Scientist: The target is flavodoxin, a small electron carrier from Desulfovibrionaceae. Its sequence is: MLSSFSSSWAAGSKGNNMLILYFSHSGNTRKIAEQIRERMGGDMIELKTVTPYPKDYDAVVDQAQQEQQNNARPQIATEIPNLEKYDIIFLGFPSWWGTIPMPFFTLLEKYDIGDKTLIPFCTHEGSRFGRSEQDLKRLCPRARMLEGFEVRGSRAGGAQRNVDAWLHKIGLLTE

The starting design is a 64-residue minibinder: SNREMFEEIQRIVEIAESMFEGEEEPDEDLREKVREYEEIKKLGVDDEEALKKLRRKFKQFLVD

Here is the predicted structure of the unmutated complex.
């Protein structure tokens, strides 16, 4: 009855030690986060700021630039309960001015991820990872960074095959 | 002013190009935008609307 399902789930639950932690403003990055979870399982946590970014694109662009120029730490509303349980963190973001949005600086200065495995994924419109890998190495100097995944935001909805190929390449997906 | 906008575009172009330092084949969309910028710079175009459009193209390249 239920015990056969619970023993299977408890003994080998896919993704139990994995966190998919992402920020998404337009929804493109969320689509990739969902495609990763479809294969890997794990917990999904969206990084949210106390004050939401504006919906108007030009306003977001200007605010993101000012935050970078001022080395800002926007306040975050998100908490990560039981961070210690995760061995692997997929960290997802839209590329903003060539790097990670500043709320990740707030988050990663608040939560020390130690020597966990860090796997970035990024949506962009041509800049790819830009400076984001450098910034993540600076923020998480002991983390074991694996090869990340980047895709144009306009292609995010149809990326599952490419996500699968990437997950296979980095040794996480065997099927 | 058009001069100030041109200087802003120059700074944005430098940011965009810095994303590909050391790469043998930068993004084709970036290369097309840089060529458009270099043409405007070479010809000294004073068209404010063309400069606004180009500035927006580079911002869209850098912000998803």
């Amino acid at each position: 009855m239920l015990s056969s399902f619970s023993s299977s789930w408890a003994a080998g639950s896919k993704g139990n030690n994995m966190l998919i932690l992402y920020f998404s403003h337009s929804g493109n990055t969320r689509k990739i986060a969902e495609q990763i979870r479809e294969r890997m399982g794990g917990d999904m946590i969206e990084l949210k700021t106390v004050t939401p970014y504006p919906k108007d694109y030009d306003a977001v662009v200007d605010q993101a630039q000012q935050e970078q120029q001022n080395n800002a730490r926007p306040q975050i509303a998100t908490e990560i309960p039981n961070l210690e349980k995760y061995d692997i963190i997929f960290l997802g973001f839209p590329s903003w001015w060539g790097t990670i949005p500043m709320p990740f600086f707030t988050l990663l200065e608040k939560y020390d991820i130690g020597d966990k495995t860090l796997i970035p994924f990024c949506t962009h419109e041509g800049s790819r990872f830009g400076r984001s890998e450098q910034d993540l190495k600076r923020l998480c100097p002991r983390a074991r960074m694996l090869e990340g995944f980047e895709v144009r935001g306009s292609r995010a909805g149809g990326a599952q095959r490419n996500v699968d190929a990437w997950l296979h390449k980095i040794g996480l997906l065997t099927e | 002013s058009n001069r100030e906008m041109f200087e802003e575009i120059q700074r944005i172009v430098e940011i965009a190009e810095s994303m590909f330092e050391g790469e043998e084949e930068p993004d084709e969309d970036l290369r097309e935008k840089v060529r458009e910028y270099e043409e405007i710079k070479k010809l000294g175009v004073d068209d404010e609307e063309a400069l606004k459009k180009l500035r927006r193209k580079f911002k869209q390249f850098l912000v998803d």

Where does it sit?

Colleague: Across the target loops carrying Trp97 and Ser127, reaching the target's helical Tyr57 and strand residue Arg152. Every structure and binding effect here is computed, not measured.

Scientist: Is binding lost with serine in place of the binder's Asp27 and glutamate in place of its Asp29?

Colleague: No, it's predicted to be preserved. Loop position 27 gives up its salt bridge to target Arg152, while glutamate in helix 2 maintains its own. Binder Phe20 and Glu23 also lose contacts. Only improvements carry forward, so the starting design stays.

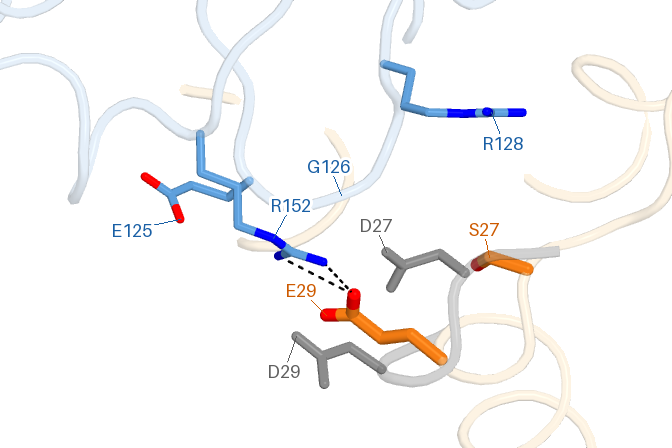
Serine and glutamate in place of Asp27 and Asp29 near target Arg128 and Arg152, with old side chains gray, new ones orange and target residues blue. In every panel, a dashed line is a polar contact in that particular model; the description keeps to bonds found in a majority of the models.

Scientist: Does glycine in place of Ile12 improve or worsen binding?

Colleague: It greatly worsens predicted binding. Ile12, in helix 1, rests against target Trp97. The variant can't be placed reliably, but glycine presumably removes that hydrophobic contact and may loosen the helix.

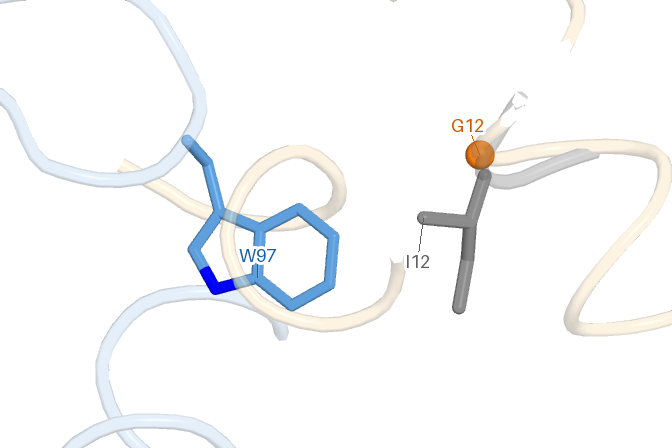
Glycine in place of Ile12, overlaid on the earlier pose beside target Trp97.

Scientist: Which way does leucine in place of Val63 shift affinity?

Colleague: Downward; predicted affinity drops. Val63, in the binder's tail, nestles among target Tyr57, Val61, Trp96 and Trp97. Leucine's position is uncertain, but it may be too long for that pocket.

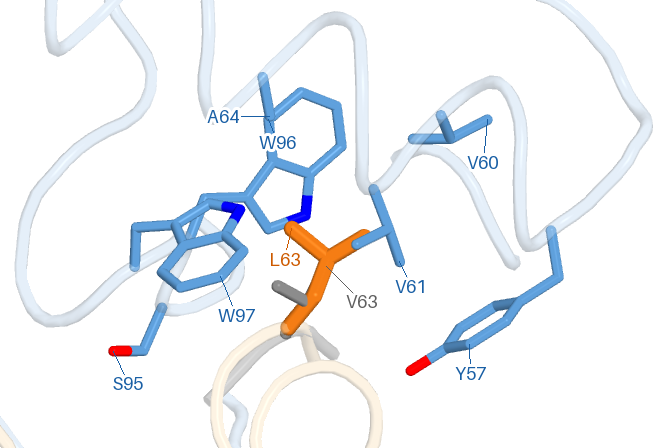
Leucine in place of Val63, among target Tyr57, Val61, Trp96 and Trp97.

Scientist: With lysine in place of Asp64, how would the binder fare?

Colleague: Worse than the best design so far, by prediction. The terminal Asp64 hydrogen-bonds to target Asn28 and Thr123. Lysine might seem suited to the target's nearby Glu125, but probably can't replace those bonds. Its own contacts are unresolved.

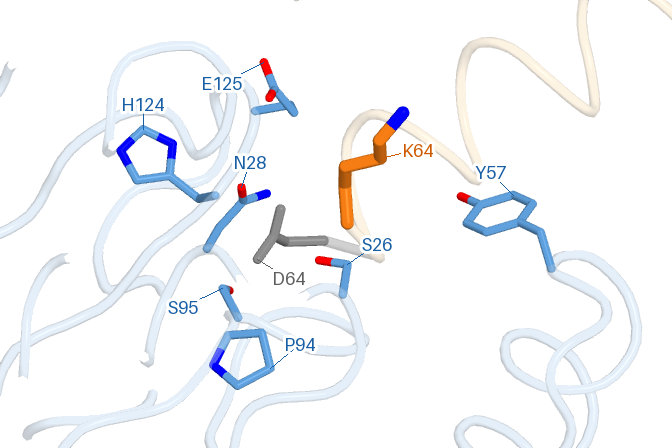
Lysine in place of Asp64, near target Asn28, His124 and Glu125.

Scientist: What is the net effect of glutamine in place of Glu25?

Colleague: No net effect is predicted. This loop glutamate only grazes target Arg128, and glutamine finds no lasting partner, so there seems little to lose. Binder Phe20 also slips off target Ser127.

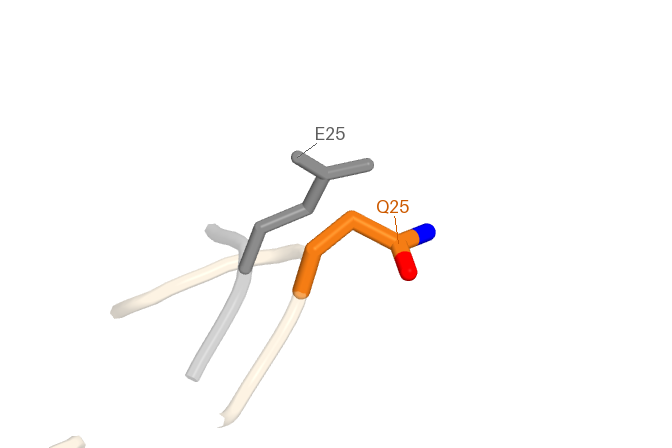
Glutamine in place of Glu25, with no target residue close enough to draw.

Scientist: Does glutamine in place of Arg56 damage the interface?

Colleague: Yes, binding is expected to suffer. Arg56, in helix 3, forms a salt bridge with target Asp58. There's no dependable structure for the variant, but losing the positive charge is a plausible cause.

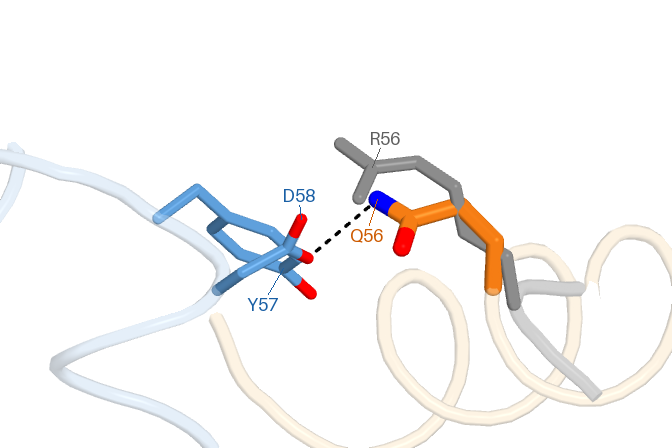
Glutamine in place of Arg56, beside target Tyr57 and Asp58.

Scientist: Is binding lost with glutamine in place of Asp29?

Colleague: Yes, predicted binding declines. Asp29 pairs with target Arg152, and a neutral amide can't form that salt bridge. That may explain the decline, though the new arrangement is uncertain.

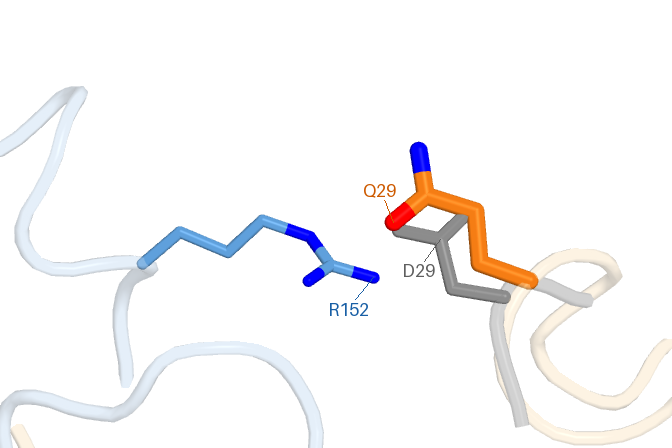
Glutamine in place of Asp29, beside target Arg152.

Scientist: Does threonine in place of Asp27 help or hurt?

Colleague: Neither; the prediction looks neutral. The bridge to target Arg152 goes, threonine merely brushes target Arg128, and binder Phe20 leaves target Ser127. As in the serine trial, this charge appears dispensable.

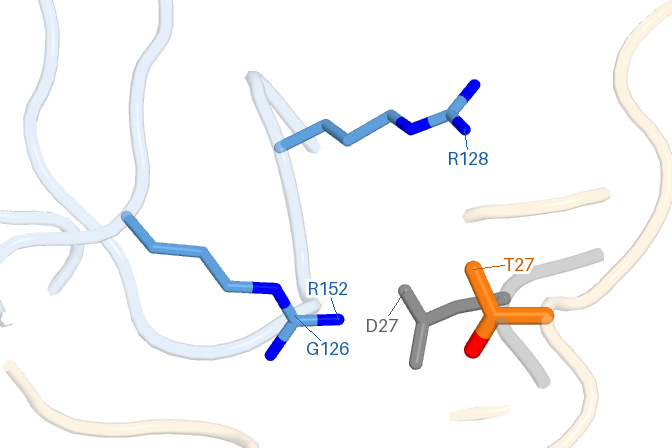
Threonine in place of Asp27, near target Gly126, Arg128 and Arg152.

Scientist: In which direction does tyrosine in place of Arg56 move affinity?

Colleague: Downward, as computed. Where tyrosine settles is unclear, but like glutamine it offers target Asp58 no opposite charge. Aromatic bulk apparently doesn't compensate.

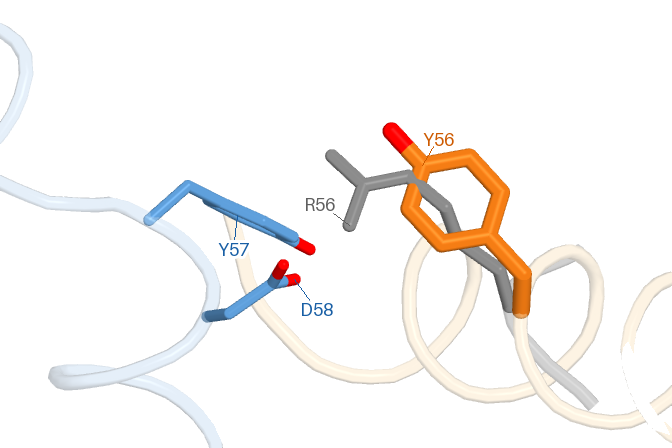
Tyrosine in place of Arg56, beside target Tyr57 and Asp58.

Scientist: Were the binder to carry proline in place of Asp27, how would it compare?

Colleague: It's predicted to bind better, and becomes the best design so far. Proline trades the bridge to target Arg152 for glancing contact with target Gly126 and Arg128, which doesn't explain the gain. Since serine and threonine brought none, proline's ring may be helping by stiffening the loop.

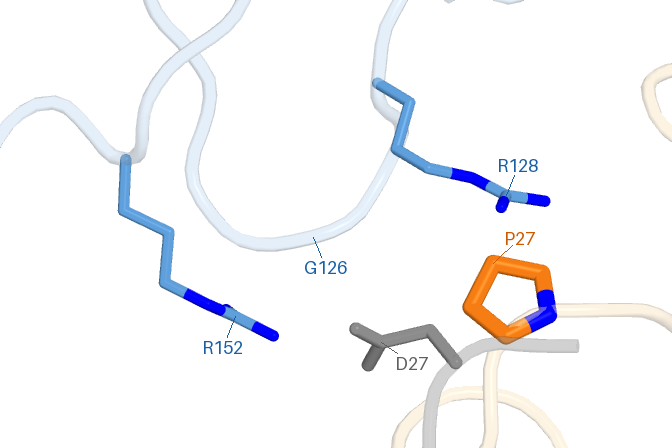
Proline in place of Asp27, near target Gly126, Arg128 and Arg152.

Scientist: With Pro27 kept, what is the net effect of leucine in place of Phe61?

Colleague: A net loss in predicted binding. Phe61, in helix 3, lies against target Gly126 and Ser127, which leucine hardly reaches. A flat ring probably covers that loop better. New contacts from binder Glu24, Glu25 and Pro27 don't make up the difference.

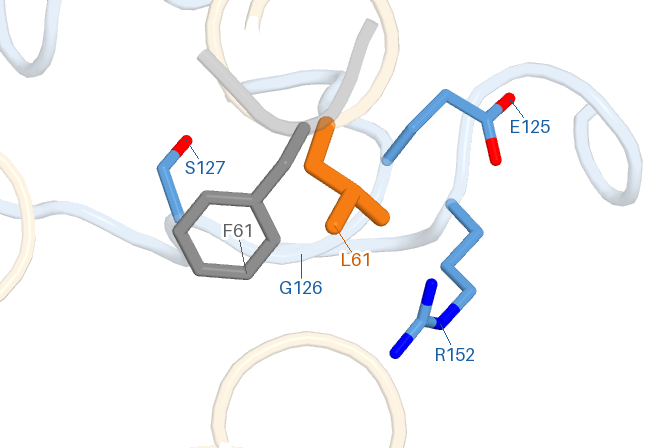
Leucine in place of Phe61, near target Glu125, Gly126 and Ser127.

Scientist: Do tyrosine in place of Asp29 and tryptophan in place of Val63 together harm the interface?

Colleague: Yes, modelled binding suffers badly. Tyrosine lacks the charge for target Arg152, and tryptophan may overfill valine's pocket. With simultaneous changes and no trustworthy structure, the blame can't be divided.

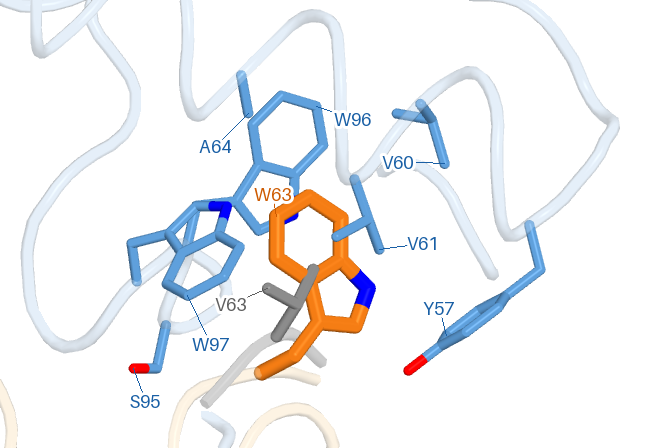
Tryptophan in place of Val63, among target Tyr57, Val61, Trp96 and Trp97.

Scientist: Does binding weaken with tyrosine in place of Phe20?

Colleague: No, it's predicted to hold. This helix 1 ring still leans on target Ser127 and now hydrogen-bonds to its backbone, while binder Phe61 gains a backbone hydrogen bond to the same serine. These bonds may only repay the cost of displacing water. Phe20 stays.

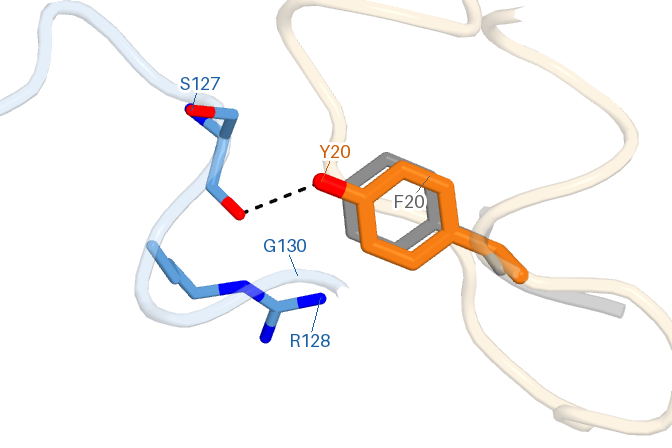
Tyrosine in place of Phe20, near target Ser127, Arg128 and Gly130.

Scientist: Do methionine in place of Ile12 and tyrosine in place of Lys59 improve or worsen binding?

Colleague: They improve predicted binding, and both carry forward. Methionine preserves the contact with target Trp97. In helix 3, tyrosine keeps lysine's contact with target Val61 and backbone hydrogen bond to target Tyr57, and also packs against that residue. Binder Gln60 gains a backbone hydrogen bond there too. Broader nonpolar contact may help, but neither change can be credited alone.

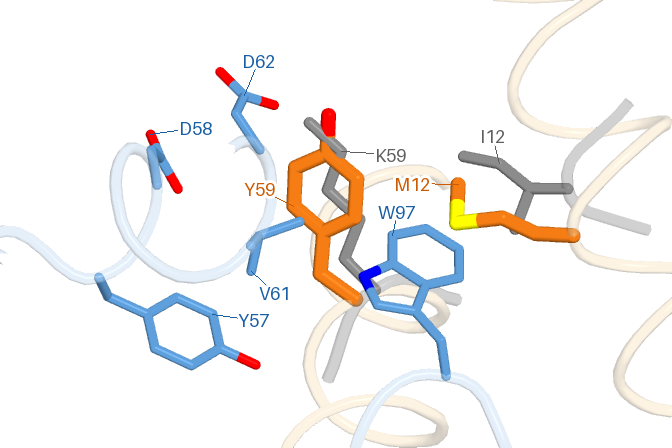
Methionine and tyrosine in place of Ile12 and Lys59, with target Tyr57, Val61 and Trp97.

Scientist: Where does leucine in place of Asp64 send affinity?

Colleague: Sharply downward, by prediction. Aspartate's hydrogen bonds to target Asn28, Thr123, Ser95 and Trp96 disappear, leaving leucine against target Glu125, and binder Val63 stops packing on target Tyr57. Together with the lysine trial, this suggests the polar network outweighs any repulsion between the neighbouring acids.

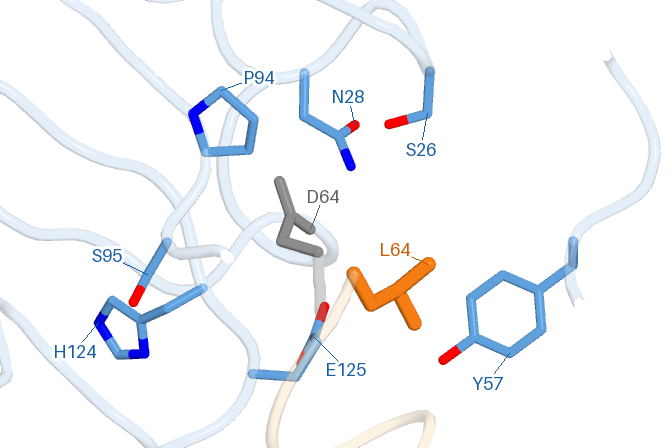
Leucine in place of Asp64, near target Asn28, Ser95 and Glu125.

Scientist: How would the binder fare with leucine in place of Met19?

Colleague: Far better in the predictions, making this the best design so far. From helix 1, methionine touches target Gly98, Ser127 and Gly130, while leucine touches just the glycines. The contacts don't account for the gain; perhaps the less flexible leucine fits the surface over those glycines more snugly.

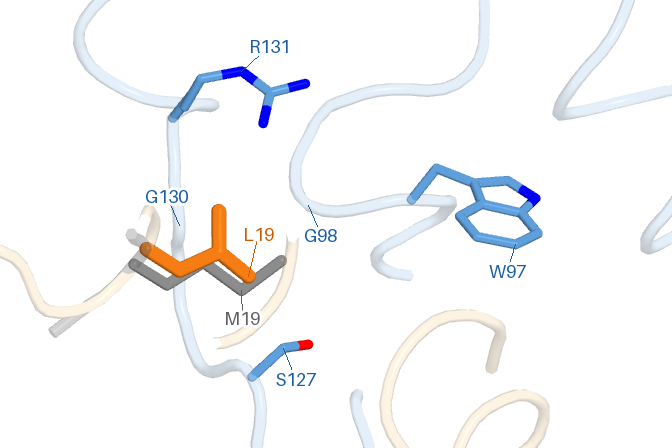
Leucine in place of Met19, near target Gly98, Ser127 and Gly130.

Scientist: What is the net effect of glutamate in place of Asp29, on its own?

Colleague: None is predicted, so Asp29 stays. Either acid bridges to target Arg152. Given the decline with glutamine, charge seems to matter more here than length.

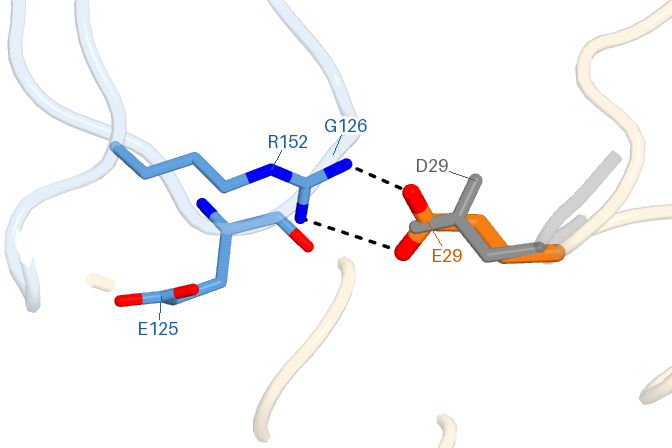
Glutamate in place of Asp29, near target Glu125, Gly126 and Arg152.

Scientist: Which design ranks best overall?

Colleague: The one carrying Met12, Leu19, Pro27 and Tyr59. It's predicted to bind far better than the start, with a confidently modelled interface. Its sequence is: SNREMFEEIQRMVEIAESLFEGEEEPPEDLREKVREYEEIKKLGVDDEEALKKLRRKFYQFLVD

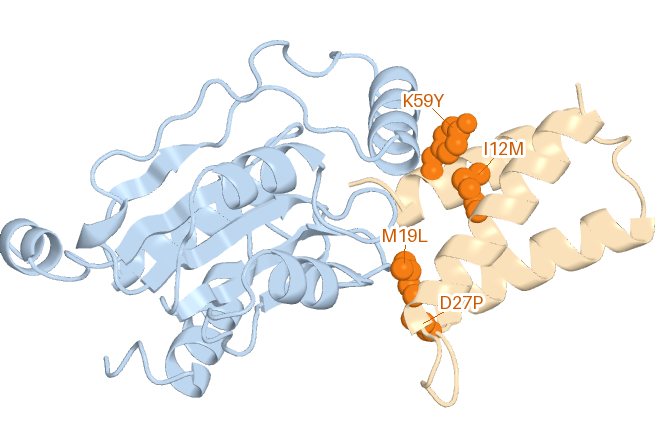
The final complex, with the target pale blue, the binder pale orange and side chains that differ from the start as orange spheres.

Scientist: So what does this target want from a binder?

Colleague: The predictions favor well-fitted hydrophobic side chains: leucine at 19 over the target's glycines, phenylalanine at 61 along its Gly126 and Ser127, and compact valine at 63 in its aromatic pocket. Methionine at 12 and tyrosine at 59 are favored as a pair, facing target Trp97 and Val61 respectively.

Around those, they favor aspartate at 64 for hydrogen bonding, arginine at 56 opposite target Asp58, either acid at 29 opposite target Arg152, and proline in the loop at 27. They argue against glycine at 12, leucine at 61, a larger residue at 63, lysine or leucine at 64, and removing the charge at 29 or 56.